The binder covered a patch on a DUF4180 domain-containing protein from Paracoccaceae, made up of one helical face and the loops beside it. The patch ran from a cluster of isoleucines to a polar, acidic stretch, with an arginine and a proline along one side.

Target sequence: MKSTVYLVVEPIQIIASDLAMNVQEYDPSAKVLIALTLKEGSEILESHAAVRLAFVHADPSAFAGSILARALSNRGAQVIFTGDAAERKDSGIFVLQRPFSAQTTAAALQRAEMSERA

Starting binder sequence: SSREFREELLEEIKSFSKEDLRTLIVVLIQQIKRAEKKIDELENSEDGDEEELEETIEELKQFIIVLEEVKKKLQ

The two are predicted to dock like this:
């Protein structure tokens, strides 16, 4: 079976690791890449052709202008923001508020999955 | 190591905002719960890895130490 690849962009390492563990509890075969900055995220994706979904701790405006946003868009990846952002489903903006739990992380992933099927 | 992780994290939190510290408390509680569950599983396993068990217990202790220090910073 192929592993689904996720990206977590989160500047605080232990918070990033916690979110990655929540993702692996949802999908035990998941490969979760961790970046501390948007720039590091884009550099990591240079060696990964596929990414299903990224959790991004960034302002949506700053993210939209980033190299990472283009890289994720080119891969058809979903984006869930974990910073202070308002969810706007009509614009494709999904949010997972801190602090995360296994339940809220799974719900966010399920919402993204259902949105893609539509 | 767990002790090096603790020392590095305690240095980093000196610059955290109160909001970051509150998030960190929740994260640490979740990590403690995960460590406790893993310890339970390893102790009840027929082939439980004793080295892994000892490492997990040490990790739990370090998480508890950090949690107490974060709580102090928020007071």
């Amino acid at each position: 079976m192929k592993s689904t690849v996720y990206l977590v962009v989160e500047p605080i390492q232990i918070i990033a690791s916690d979110l990655a563990m929540n993702v692996q509890e949802y999908d035990p075969s998941a490969k979760v890449l961790i970046a501390l900055t948007l720039k590091e995220g884009s550099e990591i994706l240079e060696s990964h052709a596929a990414v299903r979904l990224a959790f991004v701790h960034a302002d949506p405006s700053a993210f939209a202008g980033s190299i990472l946003a283009r890289a994720l868009s080119n891969r058809g990846a979903q984006v869930i923001f974990t910073g202070d952002a308002a969810e706007r489903k009509d614009s494709g903006i999904f949010v997972l508020q801190r602090p995360f739990s296994a339940q809220t992380t799974a719900a966010a992933l399920q919402r993204a999955e259902m949105s893609e099927r539509a | 190591s767990s002790r090096e992780f603790r020392e590095e994290l305690l240095e980093e939190i000196k610059s955290f905002s109160k909001e970051d510290l509150r998030t960190l408390i929740v994260v640490l509680i979740q990590q403690i719960k995960r460590a406790e569950k893993k310890i339970d599983e390893l102790e009840n396993s027929e082939d439980g890895d004793e080295e892994e068990l000892e490492e997990t217990i040490e990790e739990l202790k370090q998480f508890i130490i950090v949690l107490e220090e974060v709580k102090k910073k928020l007071q």

The starting design was a 75-residue, three-helix minibinder whose second helix made most of the contacts. All structures were computed, and each outcome came from comparing predicted interfaces, with nothing measured.

## Variant 1

In the binder's E4A/F5A/Q30T, F5 had rested on target I14, Q30 had grazed target D18, and E4 had no steady contact. This variant was predicted to bind about as strongly as the starting design, which was retained. T30 still grazed D18. A5 and binder L24 lost I14, but binder F63 reached it and Q31 hydrogen-bonded to D18, perhaps compensating.

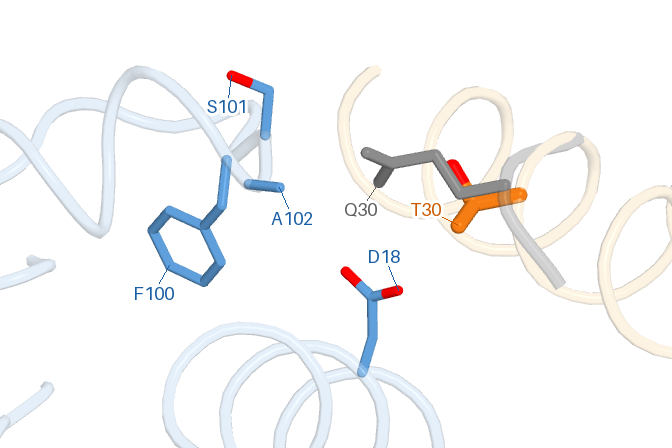
Q30T near target D18 and F100, with the old side chain gray, the new one orange and target residues blue. Throughout, dashed lines are the polar contacts of just the one model drawn; a bond that most other predictions lack is treated as absent in the text.

## Variant 2

L9E/L28F/Q30K changed binder L9, which lay against target I14, and L28 and Q30, which brushed target I14 and D18. The short version: likely worse binding. No reliable pose emerged. A charge beside the nonpolar I14 or crowding by phenylalanine could have been responsible.

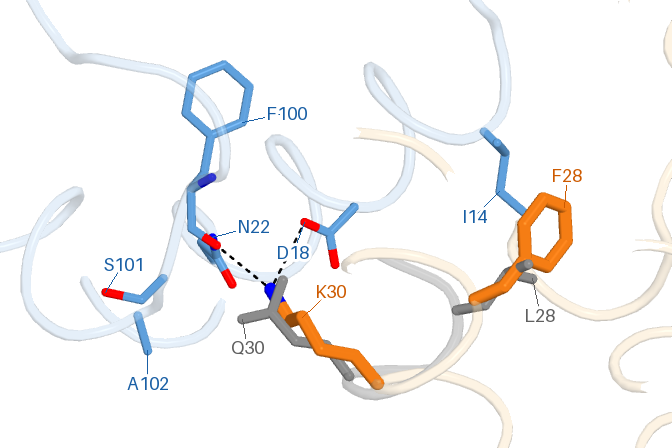
Q30K and L28F with target I14, D18 and N22.

## Variant 3

F5A/R6A/Q30S removed the binder's ring from target I14, trimmed the noncontacting R6 and shortened Q30 beside target D18. Together, these left predicted affinity about unchanged, and the starting design stayed. S30 and binder Q31 hydrogen-bonded to D18, and Q31 met I14 while A5 and L24 lost it. The F5 ring again looked dispensable.

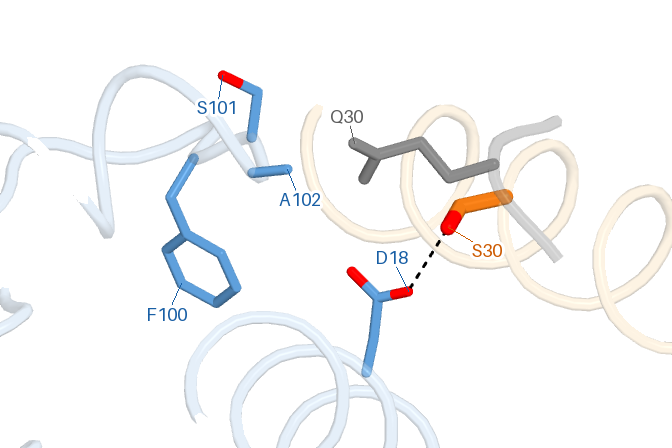
Q30S near target D18 and F100.

## Variant 4

E19K/V27I/Q31H altered binder E19, near the like-charged target D84; V27, seated on target I14, I15 and D18; and Q31, against target M21. The variant was predicted to bind far more weakly than the starting design. The model could not place it with confidence. Relieving charge repulsion should have been favorable, so extra bulk at the central V27 or a rigid ring at 31 seemed likelier causes.

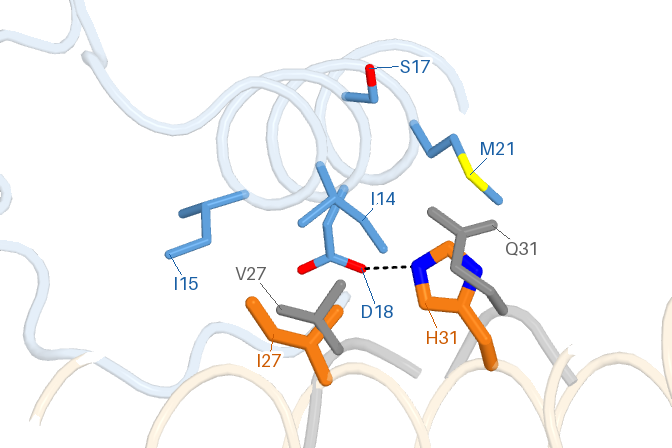
V27I and Q31H with target I14, I15, D18 and M21.

## Variant 5

F5P/R34Q/F63N replaced two binder rings at or near target I14, along with R34, which formed salt bridges to target D18 and E25, hydrogen-bonded to N22 and lay on M21. In short, binding was likely much worse. There was no dependable pose. Glutamine cannot form those salt bridges, though proline in a helix or the loss of F63 might also have disturbed the fold.

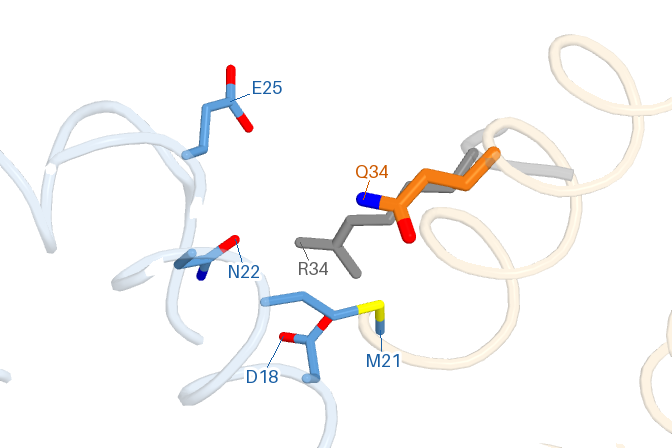
R34Q facing target D18, M21, N22 and E25.

## Variant 6

F5Y/V26I/R34W enlarged binder F5 on target I14 and V26 on target P99, and put tryptophan in place of the salt-bridging R34. These changes sharply lowered predicted affinity. The binder's placement was uncertain. Tryptophan could in principle cover target M21, but offered the neighboring acids no positive charge.

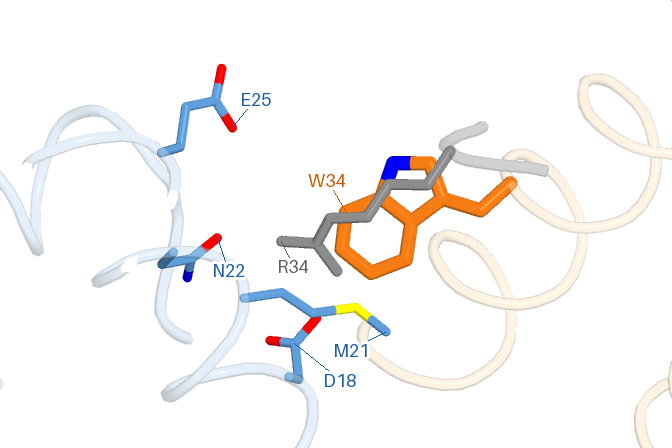
R34W with target D18, M21, N22 and E25.

## Variant 7

L9K/F16D/V26L changed binder residues that touched target I14, I12 and P99, respectively. This binder was expected to bind far more weakly than the starting design. It had no trustworthy pose. Two charges had replaced nonpolar side chains facing isoleucines, a plausible cost, and leucine may have fitted P99 poorly.

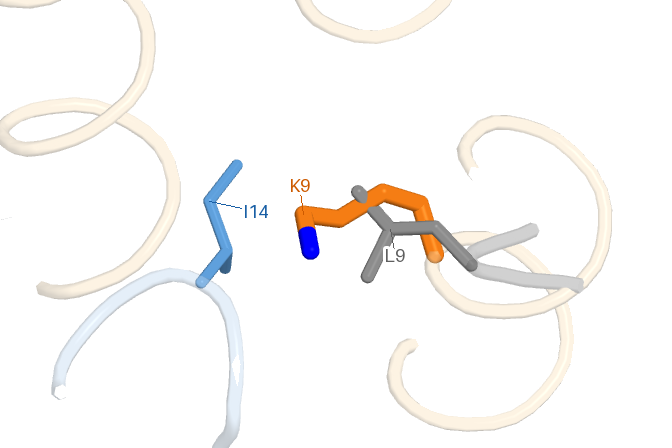
L9K near target I14, with the variant laid onto the earlier design's pose.

## Variant 8

E8Q/F16Y/E46K added a hydroxyl to binder F16, a loop residue on target I12, and replaced two glutamates without steady contacts. The short version: likely better binding. This became the best design so far, and all three changes were carried forward.

Y16 kept I12, Q8 and K46 made no steady contact, and binder L24 lost target I14. The contacts did not explain the gain. Tyrosine may have suited a partly exposed site, or reduced negative charge may have helped near the target's acids.

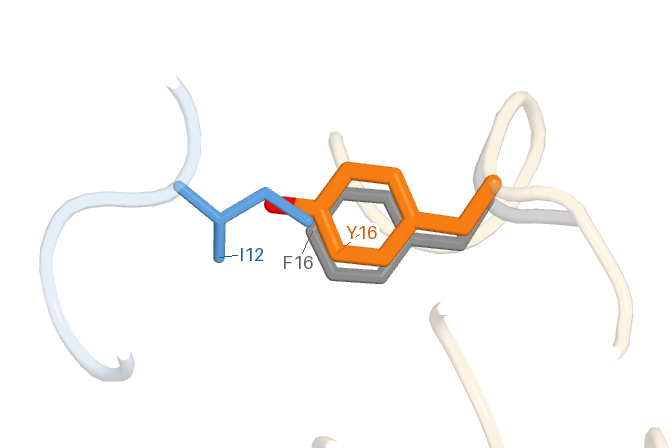
F16Y against target I12.

## Variant 9

Y16F/T23I/V26I reverted the binder's ring on target I12 and changed T23, which touched target I15, R98 and P99, and V26, also on P99. The combination lowered predicted affinity relative to the best design so far. F16 and I26 kept their partners, but I23 lost I15, and binder D20 lost both I12 and its salt bridge to target R98. The larger side chains may have nudged the helix out of its seat.

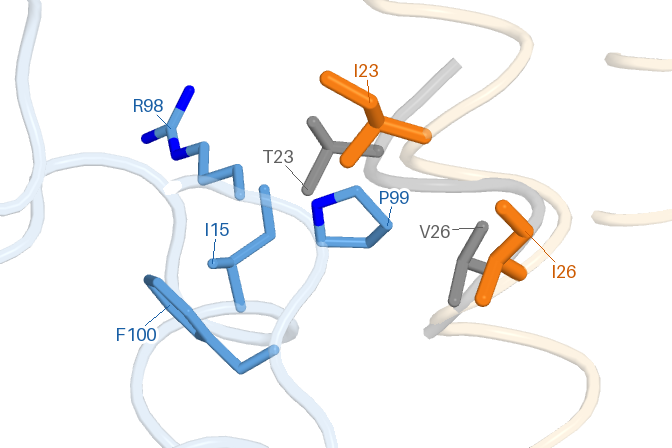
T23I and V26I with target I15, R98 and P99.

## Variant 10

E4A/E58D/E68K changed three binder glutamates, none in steady contact with the target. The variant was predicted to bind more strongly than the best design so far and replaced it. The new residues also made no steady contact, but binder Q31 gained a hydrogen bond to target D18. An indirect effect through charge or helix positioning was possible.

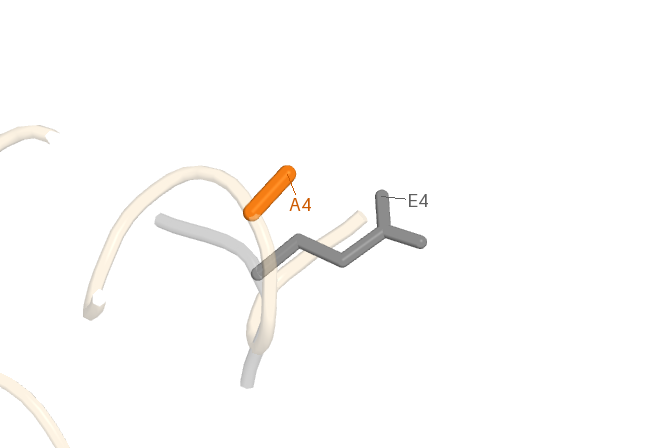
E4A, with no target residue close enough to be drawn.

## Variant 11

Y16F/L28M/L67V changed the binder's tyrosine on target I12 and two leucines that skimmed target I14. The prediction, in brief, was much worse binding. F16 held I12, M28 still skimmed I14, and V67 lost it as binder F5 moved against it. These small shifts hardly explained so large a drop. The leucines may have supported the binder's own packing, and both variants reverting Y16 had now fallen behind.

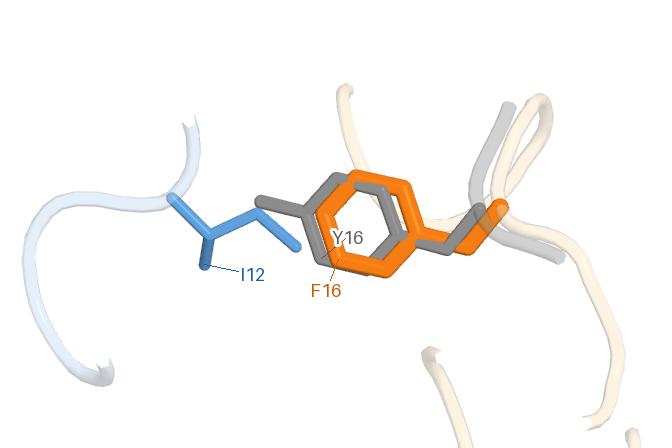
Y16F beside target I12.

## Variant 12

F5A/D20E/K71L lengthened binder D20, which touched target I12 and formed a salt bridge with R98. Binder F5 had only grazed target I14, and K71 had no steady contact. These changes greatly reduced predicted affinity. E20 kept I12 but lost the salt bridge, A5 and L71 made no steady contact, and binder T23 gained packing on target P99. Glutamate's extra carbon probably misplaced the charge, though K71L may have added to the loss.

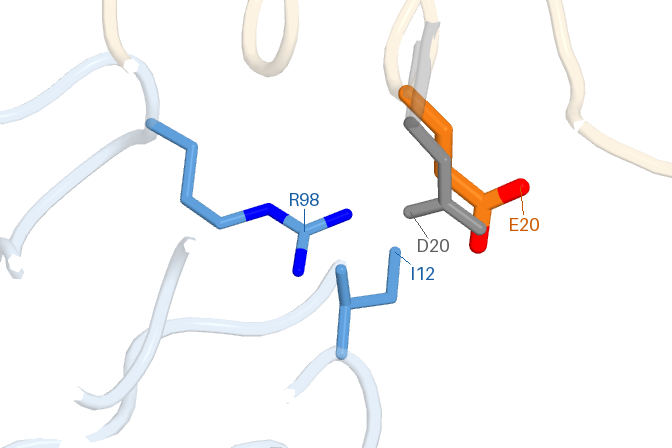
D20E with target I12 and R98.

## Variant 13

E19A/R34E/L67V removed the binder's acid near target D84, reversed the charge of R34 between target D18 and E25, and shortened L67 at the edge of target I14. This binder was predicted to bind far more weakly than the best design so far. No convincing pose was found. An acid facing two acids suggested repulsion, although L67V had also appeared in an earlier large loss.

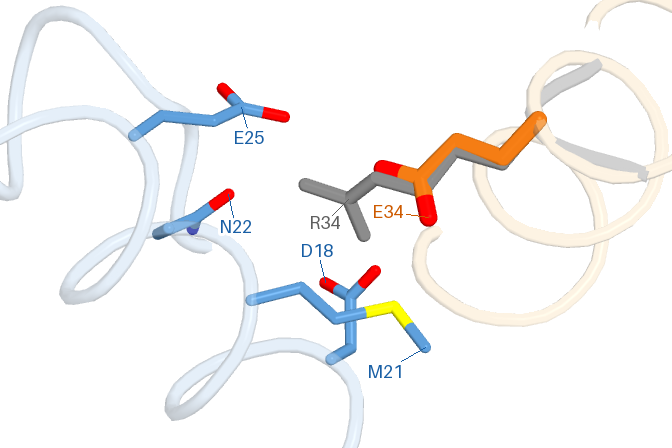
R34E near target D18 and E25, with the variant laid onto the earlier design's pose.

## Variant 14

E12N/K18L/Q30T changed binder E12 and K18, neither with a steady contact, and Q30, which brushed target D18. The short version: likely better binding, making this the best design so far. Binder N12 and L18 made no steady contact, T30 still brushed target D18, and binder Q31 lost target M21. No new contact accounted for the improvement, and Q30T had earlier been part of a neutral variant.

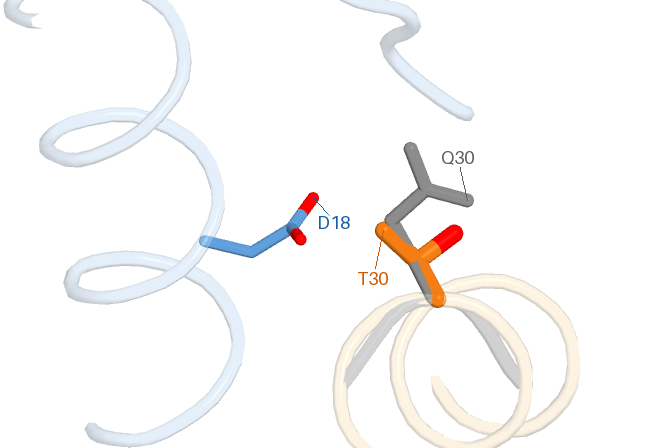
Q30T beside target D18.

## Variant 15

D20E/I57K/Q62Y extended the binder aspartate on target I12 and R98 and replaced two noncontacting residues in the third helix. Predicted affinity fell. E20 kept I12 but again lost R98, which paired with binder E19 instead. Binder L28 and F63 gained target I14, while Q31 lost its hydrogen bond to target D18. The substitute salt bridge apparently did not make up for the other changes.

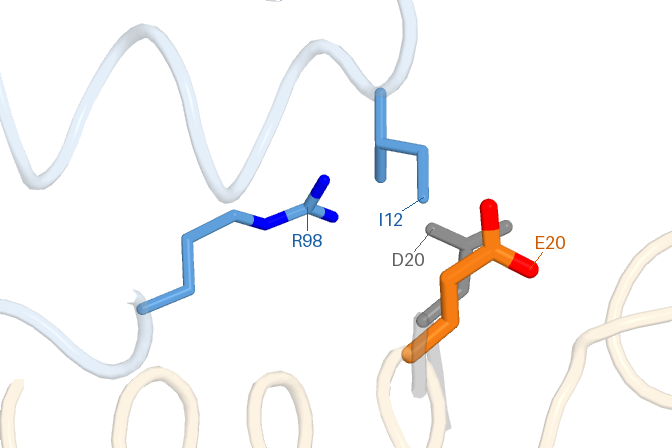
D20E alongside target I12 and R98.

## Variant 16

F5A/D20E/V66S combined the same change at the binder's partner for target R98 with two at positions now lacking steady contacts. The variant was expected to bind more weakly than the best design so far. A5 and S66 stayed off the target, E20 kept only target I12, and binder E19 again took up R98. The repetition with different companion changes pointed to side-chain length at 20.

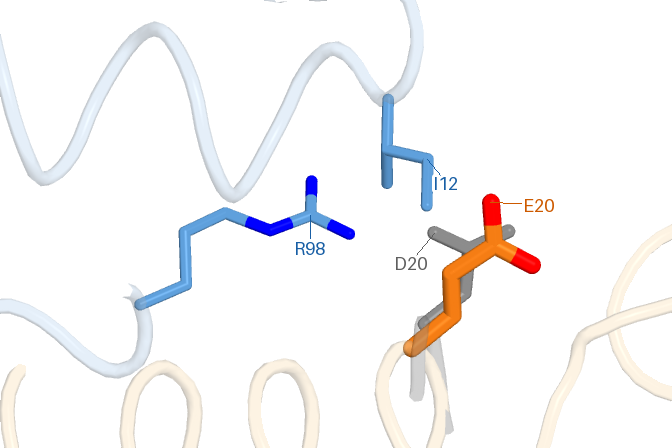
D20E next to target I12 and R98.

## Variant 17

F5A/L9I/Q62Y changed three binder residues that had no steady target contact in the best design so far. In short, binding was likely about the same, and the changes were not kept. A5 grazed target Q13 and I14, I9 grazed I14, and Y62 stayed clear. Binder Q8 met target I12 and hydrogen-bonded to the backbone of P11 and Q13, while binder R34 lost its salt bridge to target D18. These gains and losses may have cancelled.

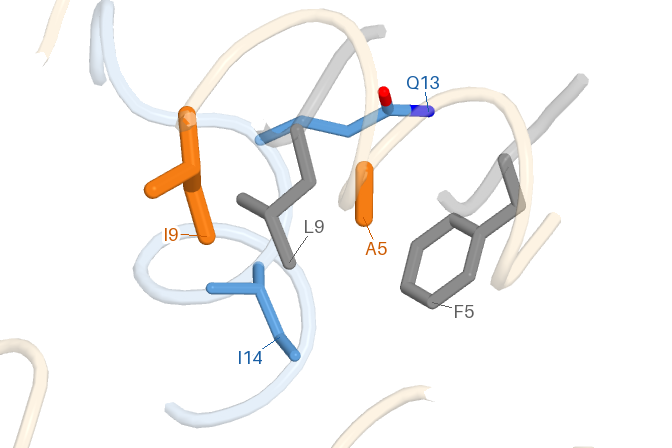
F5A and L9I near target Q13 and I14, with the old binder laid onto the new pose.

## Variant 18

E19R/D20E/V26A changed binder E19, which skimmed target R98; D20, its salt-bridge partner; and V26, on target P99. Together they cut predicted affinity steeply. The pose could not be trusted. R19 plausibly repelled R98 and removed the fallback pairing seen with D20E, while alanine offered P99 less surface.

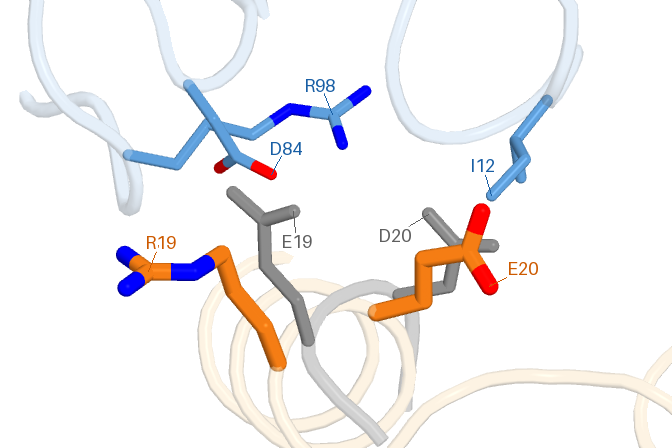
D20E and E19R with target I12, D84 and R98.

## Variant 19

E19S/T23E/R34H changed binder E19 near target R98, T23 on target I15, R98 and P99, and R34, with its network around target D18, N22 and E25. This binder was predicted to bind far more weakly than the best design so far. S19 still skimmed R98. E23 reached target F100 and hydrogen-bonded to its backbone, but lost I15. H34 kept only target M21, and the loss of arginine's polar contacts was the likeliest cause.

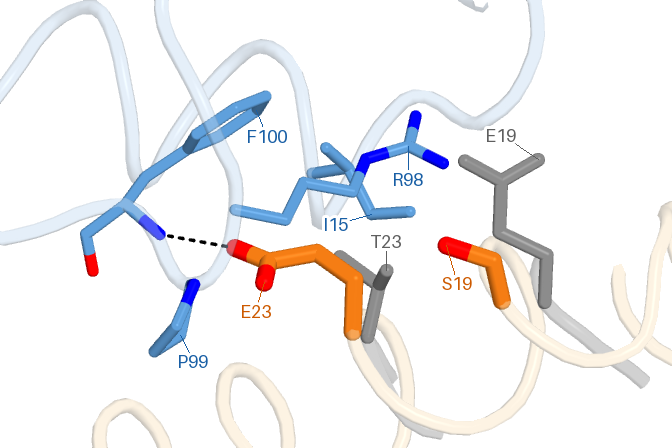
T23E and E19S with target I15, R98, P99 and F100.

## What the predictions favored

The best design overall was variant 14, carrying E4A/E8Q/E12N/F16Y/K18L/Q30T/E46K/E58D/E68K. It had a confidently modelled interface and was predicted to bind far better than the start.

Final binder sequence: SSRAFREQLLENIKSYSLEDLRTLIVVLITQIKRAEKKIDELENSKDGDEEELEETIDELKQFIIVLKEVKKKLQ

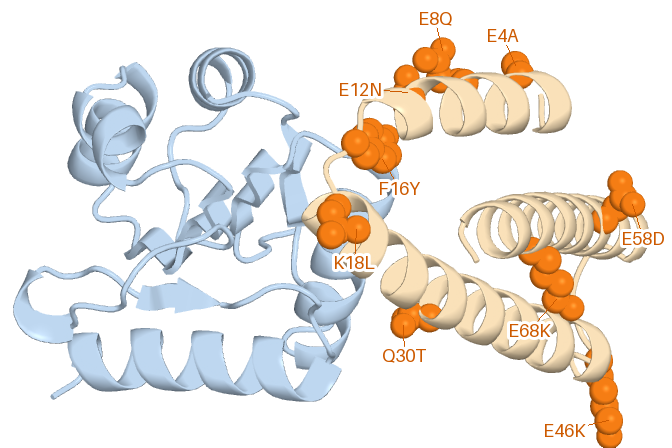
The final complex, with the target pale blue, the binder pale orange and side chains that differ from the start as orange spheres.

No change was tested alone, so these preferences were inferred from combinations. The predictions favored a charged anchor at each end of the binder's contact stretch: a short aspartate at 20 for target R98, and a long arginine at 34 for target D18, N22 and E25. Every variant replacing either was predicted to bind worse.

Between them, the predictions favored compact binder side chains: T23 on target I15, R98 and P99, V26 on P99, and V27 on I14, I15 and D18. Binder Q31 supplied a hydrogen bond to D18, while Y16 and L67 gave nonpolar cover to target I12 and I14. Binder positions 5 and 30 tolerated smaller residues, and the gains came mostly with changes outside the contact patch that reduced the binder's net negative charge.

The predictions argued against resizing the central valines, enlarging T23, shortening L67, placing charges against the target's isoleucines, lengthening D20 or giving up the positive charge at 34.